Designing an antibody Fv against an archaeal OB-domain protein

The target is an OB domain-containing protein from Candidatus Woesearchaeota archaeon, and its sequence is MPIEQPPKQQFKKRDPSKQVLVKNLDKDMKRISLVGTIVTKNDSILSFLLDDGTGTVNVIINDADLFGQLTEGQIVRVMGRIWGEEADIEIQGDIVQDFSKLDMTLFKQVFS
The binder is an antibody Fv, a VH followed by a VL, and the starting sequence is VH: EVQLVQSGGGLVKPGGSLRLSCAASGITSSDSYMSWVRQAPGKGLEWVSVIWPLGNVGYADSVKGRFTISRDNSKNTLYLQMNSLRAEDTAVYYCARRLPRTSSSPRSYYWGQGTLVTVSS VL: DIQMTQSPSSLSASVGDRVTITCRASQSISKYLNWYQQKPGKAPKLLIYARDKLASGVPSRFSGSGSETEFTLTISSLHPDDFATYYCQQRSFGGDLTFGQGTKVEIK

A model of the two together, with the target as the first chain:
């Protein structure tokens, strides 16, 4: 009997994300994309506050190496899952992209 | 009714180890933050450790490298392994959970009854 | 590290009094602040979450306010059941994190 190849490791599939503003976050959204500035980091628990000019939201990162490359003041795009309830929402981020060349003033004007 | 029931405390000598357990009933969801908070006799509340819904963990500086938080979702139980115990670890240890609110879980925050750990020669 | 400073450390008050307790964070925590009540020998009880949202079953005489680094718990008219120790807690980084040192509210 020939040796069977194991199946390829499946990539974790994610729902398509929707580009939103912090002020418009809703607990019933599944997966979102936010662009904003990293304000406050907590290295002990791999989290930070993201400020997109319309509000702030807590973001949790599950990847220590990715988190270690982030700095306060950096502009990033965060994609992830909404978690929480009503006025107590946070983002479980799984993708963070450097958007340091983005002009946040122009970005907010497009999304206003 | 949701209940968090704790066990595993007791008296231990400095340098010793204990494992605390916190079993939940009335909830089956693993989609929760689970935490340990301690309170030394006559003192305030001190956060110890947290495990996120996705499995990330965090520790207070005072316990890093000595304490390990873990969970067994099939048993709906949270654990705290405490090694290299010191006199200053003497406290009542509480487990706590934060859940998304649902019709079957109308509160988002739950606390266990507390478990005394005494570290003494 | 975010430090939570609570004031006063204790106060004496009579039934019917308005009580105000303040909590200051060393860095912005947005609205991610909880208030807890604790009676001797009991686990803490959540009063206020997300700065100003009343937890289920908590009487409306409790309210929270503030912003960024300065937060206030107010009891509009103190009841006998309200004599306890109160803690603020920041959780701006997910989960339940650093507490203030507590404020003991005692009967005058």
């Amino acid at each position: 009997m020939p040796i069977e190849q194991p199946p390829k490791q499946q990539f974790k599939k994610r729902d398509p994300s929707k580009q939103v503003l912090v002020k418009n976050l809703d607990k019933d959204m599944k997966r979102i994309s936010l662009v904003g500035t990293i304000v406050t980091k907590n290295d002990s628990i791999l989290s930070f506050l993201l400020d997109d000019g319309t509000g702030t939201v807590n973001v949790i990162i599950n990847d220590a190496d990715l988190f270690g490359q982030l700095t306060e003041g950096q502009i990033v795009r965060v994609m992830g899952r909404i978690w929480g309830e009503e006025a107590d929402i946070e983002i479980q981020g799984d993708i963070v992209q450097d958007f340091s060349k983005l002009d946040m003033t122009l970005f907010k004007q497009v999304f206003s | 009714e949701v209940q968090l029931v704790q066990s595993g405390g007791g008296l231990v000598k400095p340098g010793g180890s204990l494992r605390l357990s916190c079993a939940a009933s009335g909830i089956t969801s693993s989609d929760s933050y689970m935490s340990w908070v301690r309170q030394a006799p006559g003192k305030g509340l001190e956060w110890v450790s947290v495990i996120w819904p996705l499995g990330n963990v965090g520790y207070a500086d005072s316990v890093k490298g000595r304490f390990t938080i873990s969970r067994d979702n099939s048993k709906n139980t949270l654990y705290l392994q405490m090694n290299s115990l010191r006199a200053e670890d003497t406290a009542v240890y509480y487990c706590a959970r934060r859940l998304p609110r649902t019709s079957s879980s109308p509160r988002s925050y739950y606390w266990g009854q507390g478990t005394l750990v005494t570290v003494s020669s | 590290d975010i430090q939570m400073t609570q004031s006063p450390s204790s106060l004496s008050a009579s039934v019917g009094d308005r009580v105000t307790i303040t909590c200051r964070a060393s860095q912005s925590i947005s609205k991610y602040l909880n208030w807890y009540q604790q009676k001797p020998g009991k686990a803490p009880k959540l009063l206020i979450y997300a700065r100003d949202k009343l937890a289920s079953g908590v009487p409306s005489r409790f309210s929270g306010s503030g912003s960024e680094t300065e937060f206030t718990l107010t009891i509009s008219s103190l009841h006998p059941d309200d004599f306890a120790t109160y803690y603020c807690q920041q959780r701006s980084f997910g989960g339940d994190l650093t507490f203030g040192q507590g404020t003991k509210v005692e009967i005058k």

Binder residues carry the prefix H: or L: and are numbered sequentially along each chain, not by an antibody scheme. Residues without a prefix belong to the target. Structures and binding effects here all come from computation; they are reasonable guesses by a prediction model, and nothing has been measured.

The site combines strand residues, including T40–N42, L46–L49, N58, I60, W83 and E90, with loop residues such as I45, E85 and D88. It offers greasy surface, an exposed tryptophan and a cluster of acids. In the starting model, the heavy chain covers W83 and the acids, with H:R98 and H:R101 forming salt bridges there. The light chain reaches the T40–L49 stretch, mostly through L:F93, while L:R91 pairs with D88 and E90. This design is the first current lead.

What happens if H:P100 in CDR-H3 becomes leucine while two CDR-L1 residues also change, giving H:P100L/L:S30D/L:Y32F? The variant is strongly disfavored by the calculation, and the current lead stays. H:P100 packs against W83, L:S30 packs on L49 and hydrogen-bonds T56, and L:Y32 packs on L49 and N58 while bonding to the backbone of N58 and I89. The variant's own placement is too uncertain to read new contacts. One possible reason is that leucine is bulkier and more flexible than the compact, rigid proline beside W83.

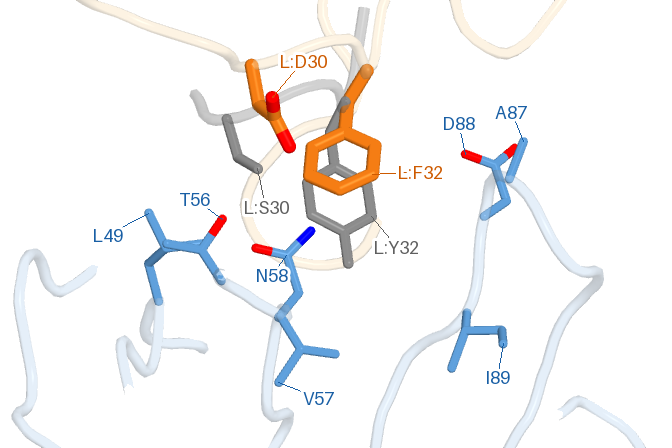
Close-up of L:Y32F and L:S30D near L49, T56 and N58, with old side chains gray, new ones orange and target residues blue. In every panel, a dashed line is a polar contact in that particular model; the discussion ignores those that don't recur across predictions.

Would the light chain tolerate a proline in CDR-L1, in H:Y59F/L:K31P/L:Y32F? Predicted affinity is lower, so the lead is unchanged. H:Y59, in CDR-H2, has no steady target contact to lose, but the side chain of L:K31 hydrogen-bonds the backbone of A87. Proline's side chain cannot form such a bond, which may contribute. The modelled position of this variant is again unreliable.

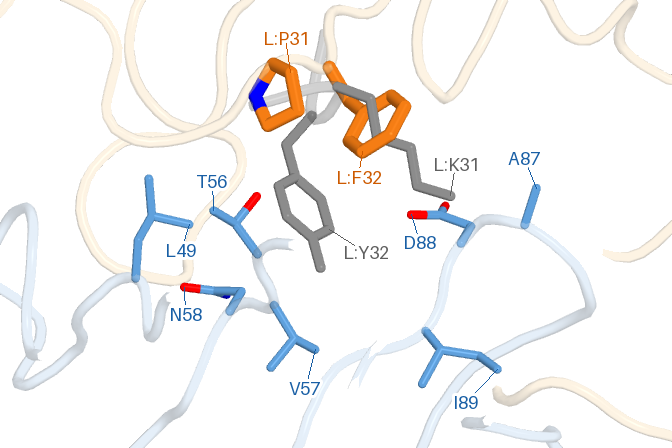
L:Y32F and L:K31P near A87, N58 and I89, with the variant laid onto the earlier design's pose.

Now take four positions at once: H:N56K in CDR-H2, H:R98M in CDR-H3, L:S30D in CDR-L1 and L:Y49I in the light-chain framework. Does the interface hold? The variant is predicted to bind much more weakly, and the lead remains. In the lead, H:N56 bonds to N62 and to the backbone of I61, H:R98 packs on W83 and pairs with D88 and E90, and L:Y49 packs on D88. No dependable new contacts can be read. Methionine has no positive charge to offer the two acids, a plausible part of the loss.

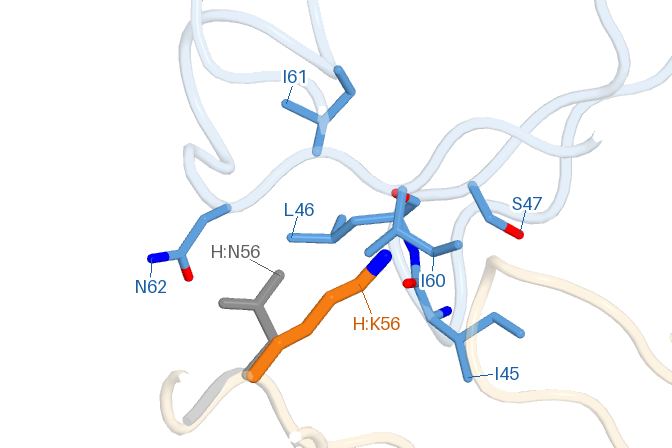
H:N56K near I45, I61 and N62, with the variant laid onto the earlier design's pose.

Could a branched side chain replace the proline beside W83, as in H:P100I/L:Y49I? This pair is computed to be very unfavorable, and the lead is kept. H:P100 packs on W83 and L:Y49 on D88; what replaces those contacts is unclear from the model. Isoleucine, like leucine, lacks proline's rigid ring, which may matter here, though L:Y49I also removes an aromatic side chain.

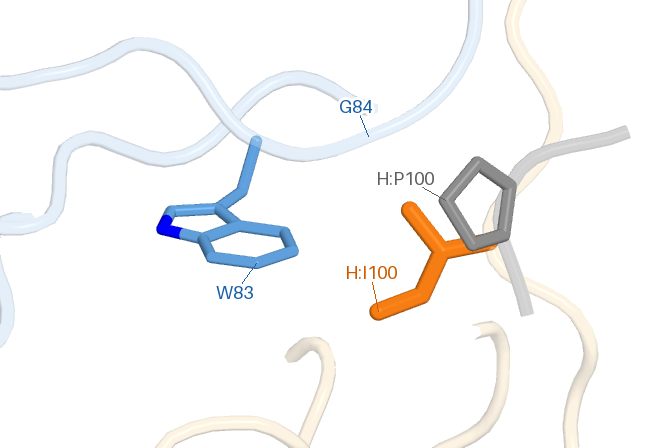
H:P100I beside W83 and G84.

What about H:N56Q/H:P100L/L:R91F/L:F93H, which changes both chains? The modelled interaction gets much weaker, and the lead stands. L:R91, in CDR-L3, forms salt bridges with D88 and E90, and its neighbor L:F93 packs across T40, K41, N42, I45, S47 and F48. The new arrangement cannot be trusted in detail. Phenylalanine cannot replace arginine's charge near two acids, so L:R91F is one suspect among four.

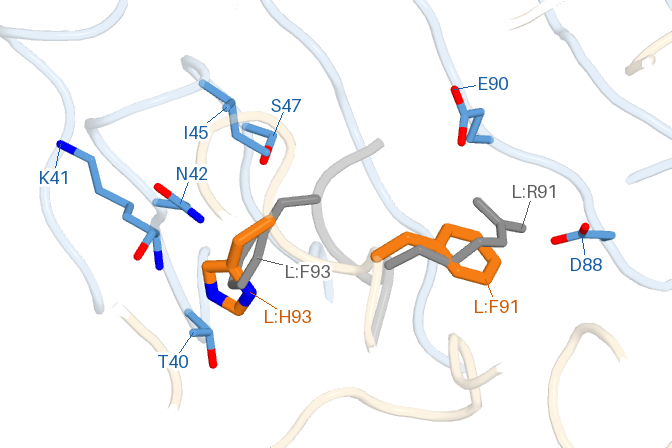
L:F93H and L:R91F near T40, N42, D88 and E90, with the variant laid onto the earlier design's pose.

Suppose an aromatic ring is added in CDR-H2 and another removed from CDR-L3: H:P53F/L:F93A/L:D96E. Is that a fair trade? The calculation favors it, and this variant becomes the current lead. The contacts don't explain why. H:P53 packed on W83, yet H:F53 has no steady contact here; L:A93 keeps only packing on I60 in place of phenylalanine's broad coverage; and residue L:96 has no steady contact before or after.

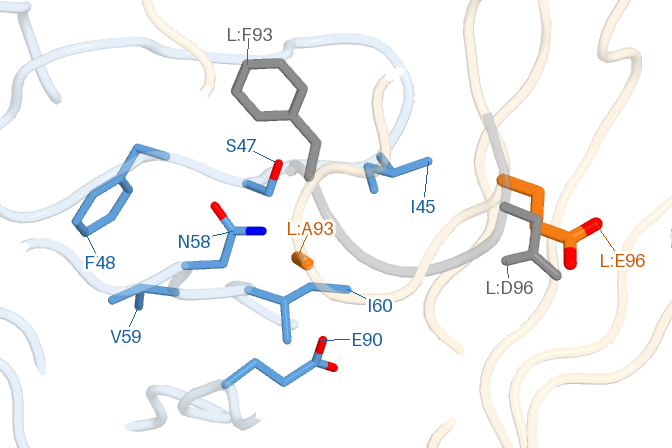
L:F93A and L:D96E near I45, S47, I60 and E90.

Can the tip of CDR-H3 and two light-chain loops change together, in H:S108R/H:Y109V/L:A50V/L:G94P? Predicted affinity is much lower, and the lead holds. There, H:S108 hydrogen-bonds E85, H:Y109 only grazes D88, L:A50 packs on D88, and the backbone of L:G94 bonds to E90. The variant's contacts are not resolved with any certainty. Proline restricts a backbone far more than glycine does, so L:G94P may disturb that last bond.

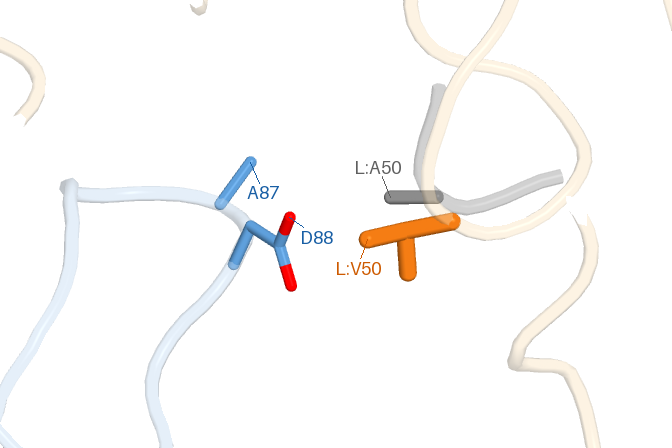
L:A50V near A87 and D88, with the variant laid onto the earlier design's pose.

Does putting phenylalanine back at L:93, alongside a new acid in CDR-H1, help: H:S30D/L:A93F? It is predicted to bind more weakly, so the lead keeps alanine. On paper the contacts improve: L:F93 packs on T40, N42, I45, S47, F48 and L49, its backbone bonds to S47, and L:E96 gains a bond to N42. L:Y32 loses its packing on V57, while H:30 makes no steady contact either way. This tally doesn't account for the result.

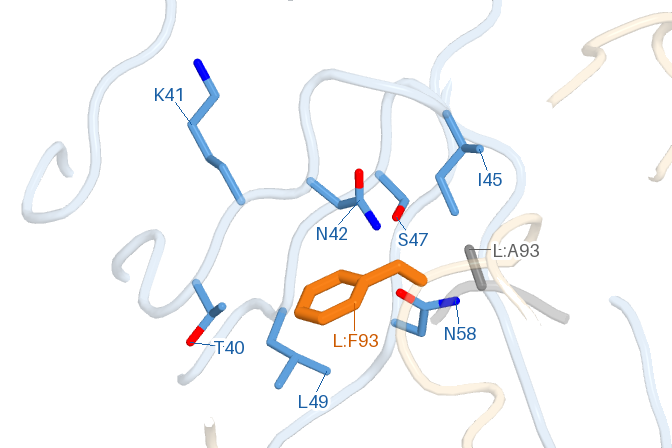
L:A93F near T40, N42, I45, S47 and L49.

Should a large CDR-H2 tryptophan shrink, along with a CDR-L3 leucine, as in H:W52T/L:L97A? The pair is strongly favored by the calculation and becomes the current lead. H:W52 packed on Q92, whereas H:T52 packs on I45; L:A97 gives up the leucine's contact with I45. Nearby, H:F53 now packs on I60, and H:L54 on I60 and I61. Perhaps the smaller threonine leaves room for these neighbors, though L:L97A could also contribute.

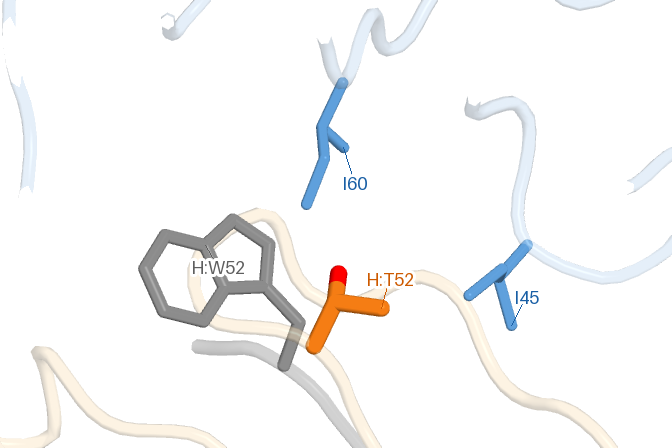
H:W52T near I45 and I60, with the old binder laid onto the new pose.

How much change can this rebuilt surface absorb: H:F53L/H:N56T/H:R101N/L:S30R? The modelled interaction gets far weaker, and the lead is retained. H:L53 still packs on W83 and Q92 but loses I60. H:T56 keeps its bond to the backbone of I45 but not the one to I61. H:N101 still packs on E85 without the salt bridge, while L:R30 gains one with D51. Losing a positive charge opposite E85 is a likely cost, but the four changes cannot be separated.

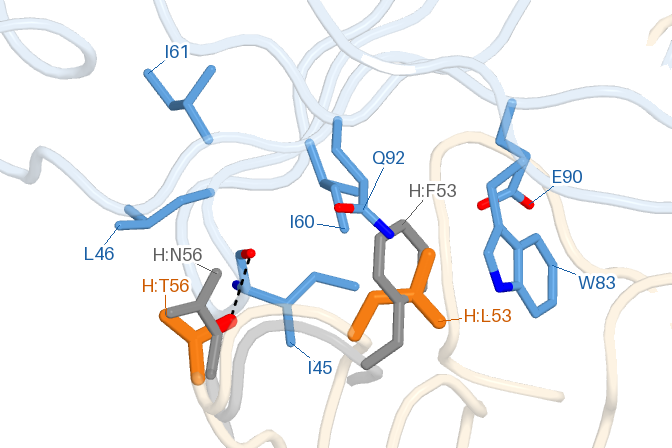
H:N56T and H:F53L near I45, I60, I61, W83 and Q92.

What do gentler swaps at the margins do, in H:L99M/L:G94N? Practically nothing: predicted affinity is about the same, and the lead stays in place. Residue H:99 touches W83 only lightly with either side chain. L:G94 lightly meets I45, S47, N58 and E90; L:N94 shifts to equally light contact with T40, K41 and N42. Such slight contacts may simply carry little weight.

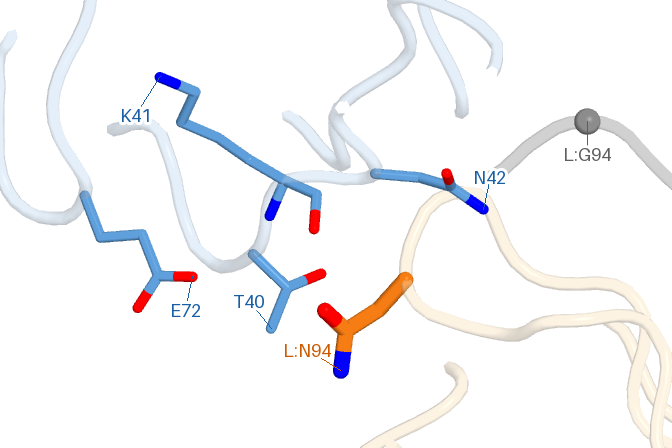
L:G94N near T40, K41, N42 and E72, with the old binder laid onto the new pose.

Does H:F53 need its ring? Consider H:V50T/H:F53L/L:G94S. The variant is computed to be very unfavorable, and the lead is unchanged. Leucine keeps W83 and Q92 but again drops I60, H:T50 loses a faint contact with I45, and L:S94 touches only E90, weakly. An aromatic ring probably suits the greasy I60 and W83 surface better than leucine does, though H:F53L has not been seen alone.

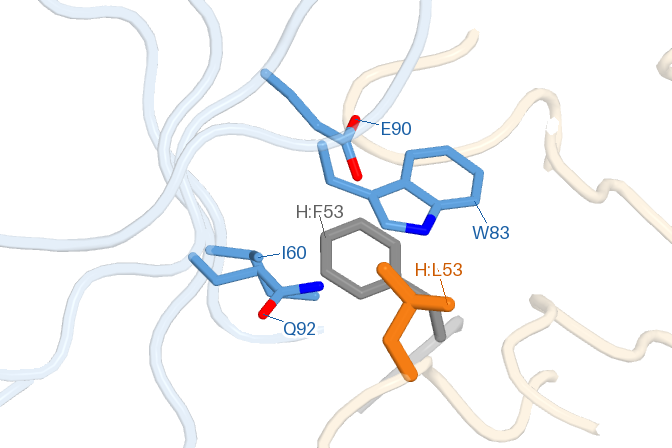
H:F53L near I60, W83, E90 and Q92.

Could an aromatic residue stand in for H:R98, in H:V57I/H:R98F? It is predicted to bind much more weakly, and the lead remains. H:R98 packs on W83, bonds to the backbone of D88 and forms salt bridges with D88 and E90; H:F98 has no steady contact at all. Residue H:57 brushes S44 and I45 as before. H:R107 gains a salt bridge with E86, but H:Y33 loses I60. The missing charge beside two acids is the likeliest cause.

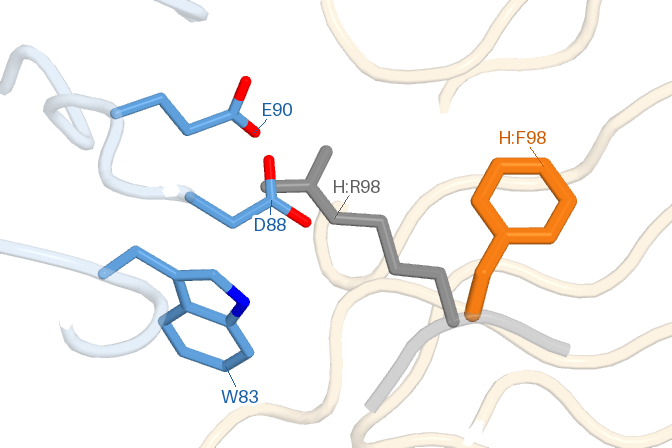
H:R98F near W83, D88 and E90.

What if several contacts are retuned together, in H:Y109K/L:Y32F/L:A50M/L:A93N? The calculation favors this variant, which becomes the current lead. L:N93 hydrogen-bonds T40, packs on T40, N42 and L49, and keeps its backbone bond to S47; asparagine's polarity may suit this edge. L:M50 moves its packing from A87 to D88. There are losses too: L:F32 packs on L49 and T56 without tyrosine's bonds to the backbone of N58 and I89, and H:K109 loses the bond to D88. No single mutation can claim the gain.

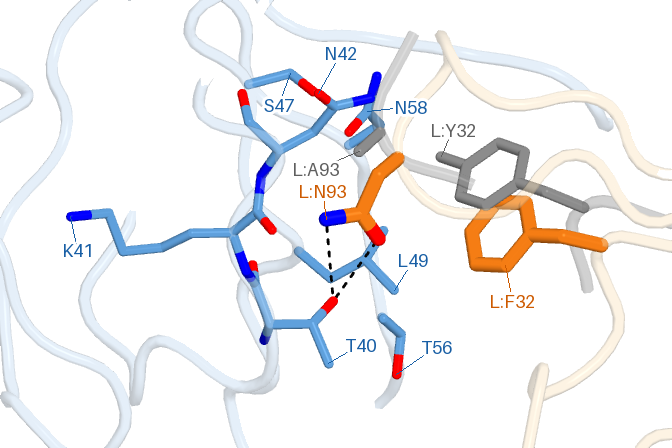
L:A93N and L:Y32F near T40, N42, S47, L49 and T56.

Would a hydroxyl on the H:53 ring help, in H:F53Y/H:P100L/L:F32S? The variant is heavily disfavored by the calculation, and the lead is kept. H:Y53 actually gains: it still packs on I60 and W83, and now packs on and hydrogen-bonds E90. But H:L100 has only light contact where proline packed on W83 and G84, and L:S32 loses L49 and T56 entirely. Small, polar serine is a poor match for the greasy L49, one plausible reason among others.

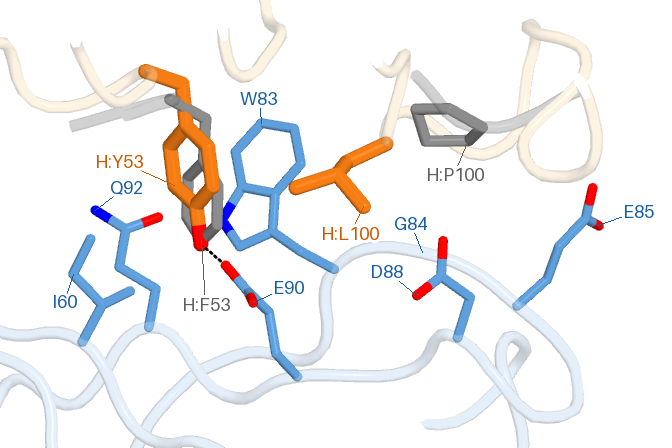
H:F53Y and H:P100L near I60, W83, G84 and E90.

The overall best is therefore the variant carrying H:Y109K/L:Y32F/L:A50M/L:A93N on top of the earlier accepted mutations, predicted to bind far more tightly than the start: VH: EVQLVQSGGGLVKPGGSLRLSCAASGITSSDSYMSWVRQAPGKGLEWVSVITFLGNVGYADSVKGRFTISRDNSKNTLYLQMNSLRAEDTAVYYCARRLPRTSSSPRSKYWGQGTLVTVSS VL: DIQMTQSPSSLSASVGDRVTITCRASQSISKFLNWYQQKPGKAPKLLIYMRDKLASGVPSRFSGSGSETEFTLTISSLHPDDFATYYCQQRSNGGEATFGQGTKVEIK

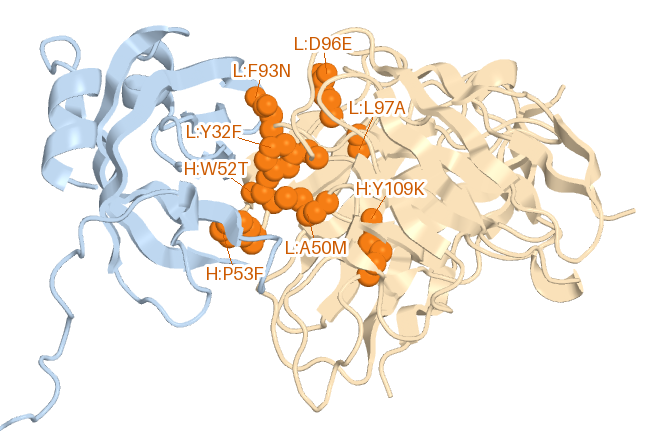
The whole final complex, with the target pale blue, the binder pale orange and the side chains that differ from the start shown as orange spheres.

What does this target want from a binder? Every variant changes at least two residues, so these lessons are what the predictions favor, not isolated effects. Around D88, E90 and E85, they favor positive charge: arginine at H:98, H:101 and L:91, each of which appears only in weaker variants when replaced. Beside W83, they favor proline at H:100; leucine and isoleucine there always accompany large losses. Phenylalanine at H:53 suits I60 and W83, while leucine gives up I60. Next to it, a small threonine at H:52 looks better than tryptophan, and H:N56 is best left to bond the backbone of I45 and I61, since lysine, glutamine and threonine all occur in much weaker variants.

On the light chain, an aromatic ring at L:32 covers L49 and T56, and its hydroxyl seems dispensable in the best design. At L:93, small or polar residues, alanine and then asparagine, fare better than phenylalanine, even though phenylalanine touches more of the target. L:94 accepts asparagine, but proline and serine appear only in losing company. Above all, avoid stripping charge from the arginines that face the acids, and don't judge a mutation by its number of contacts alone.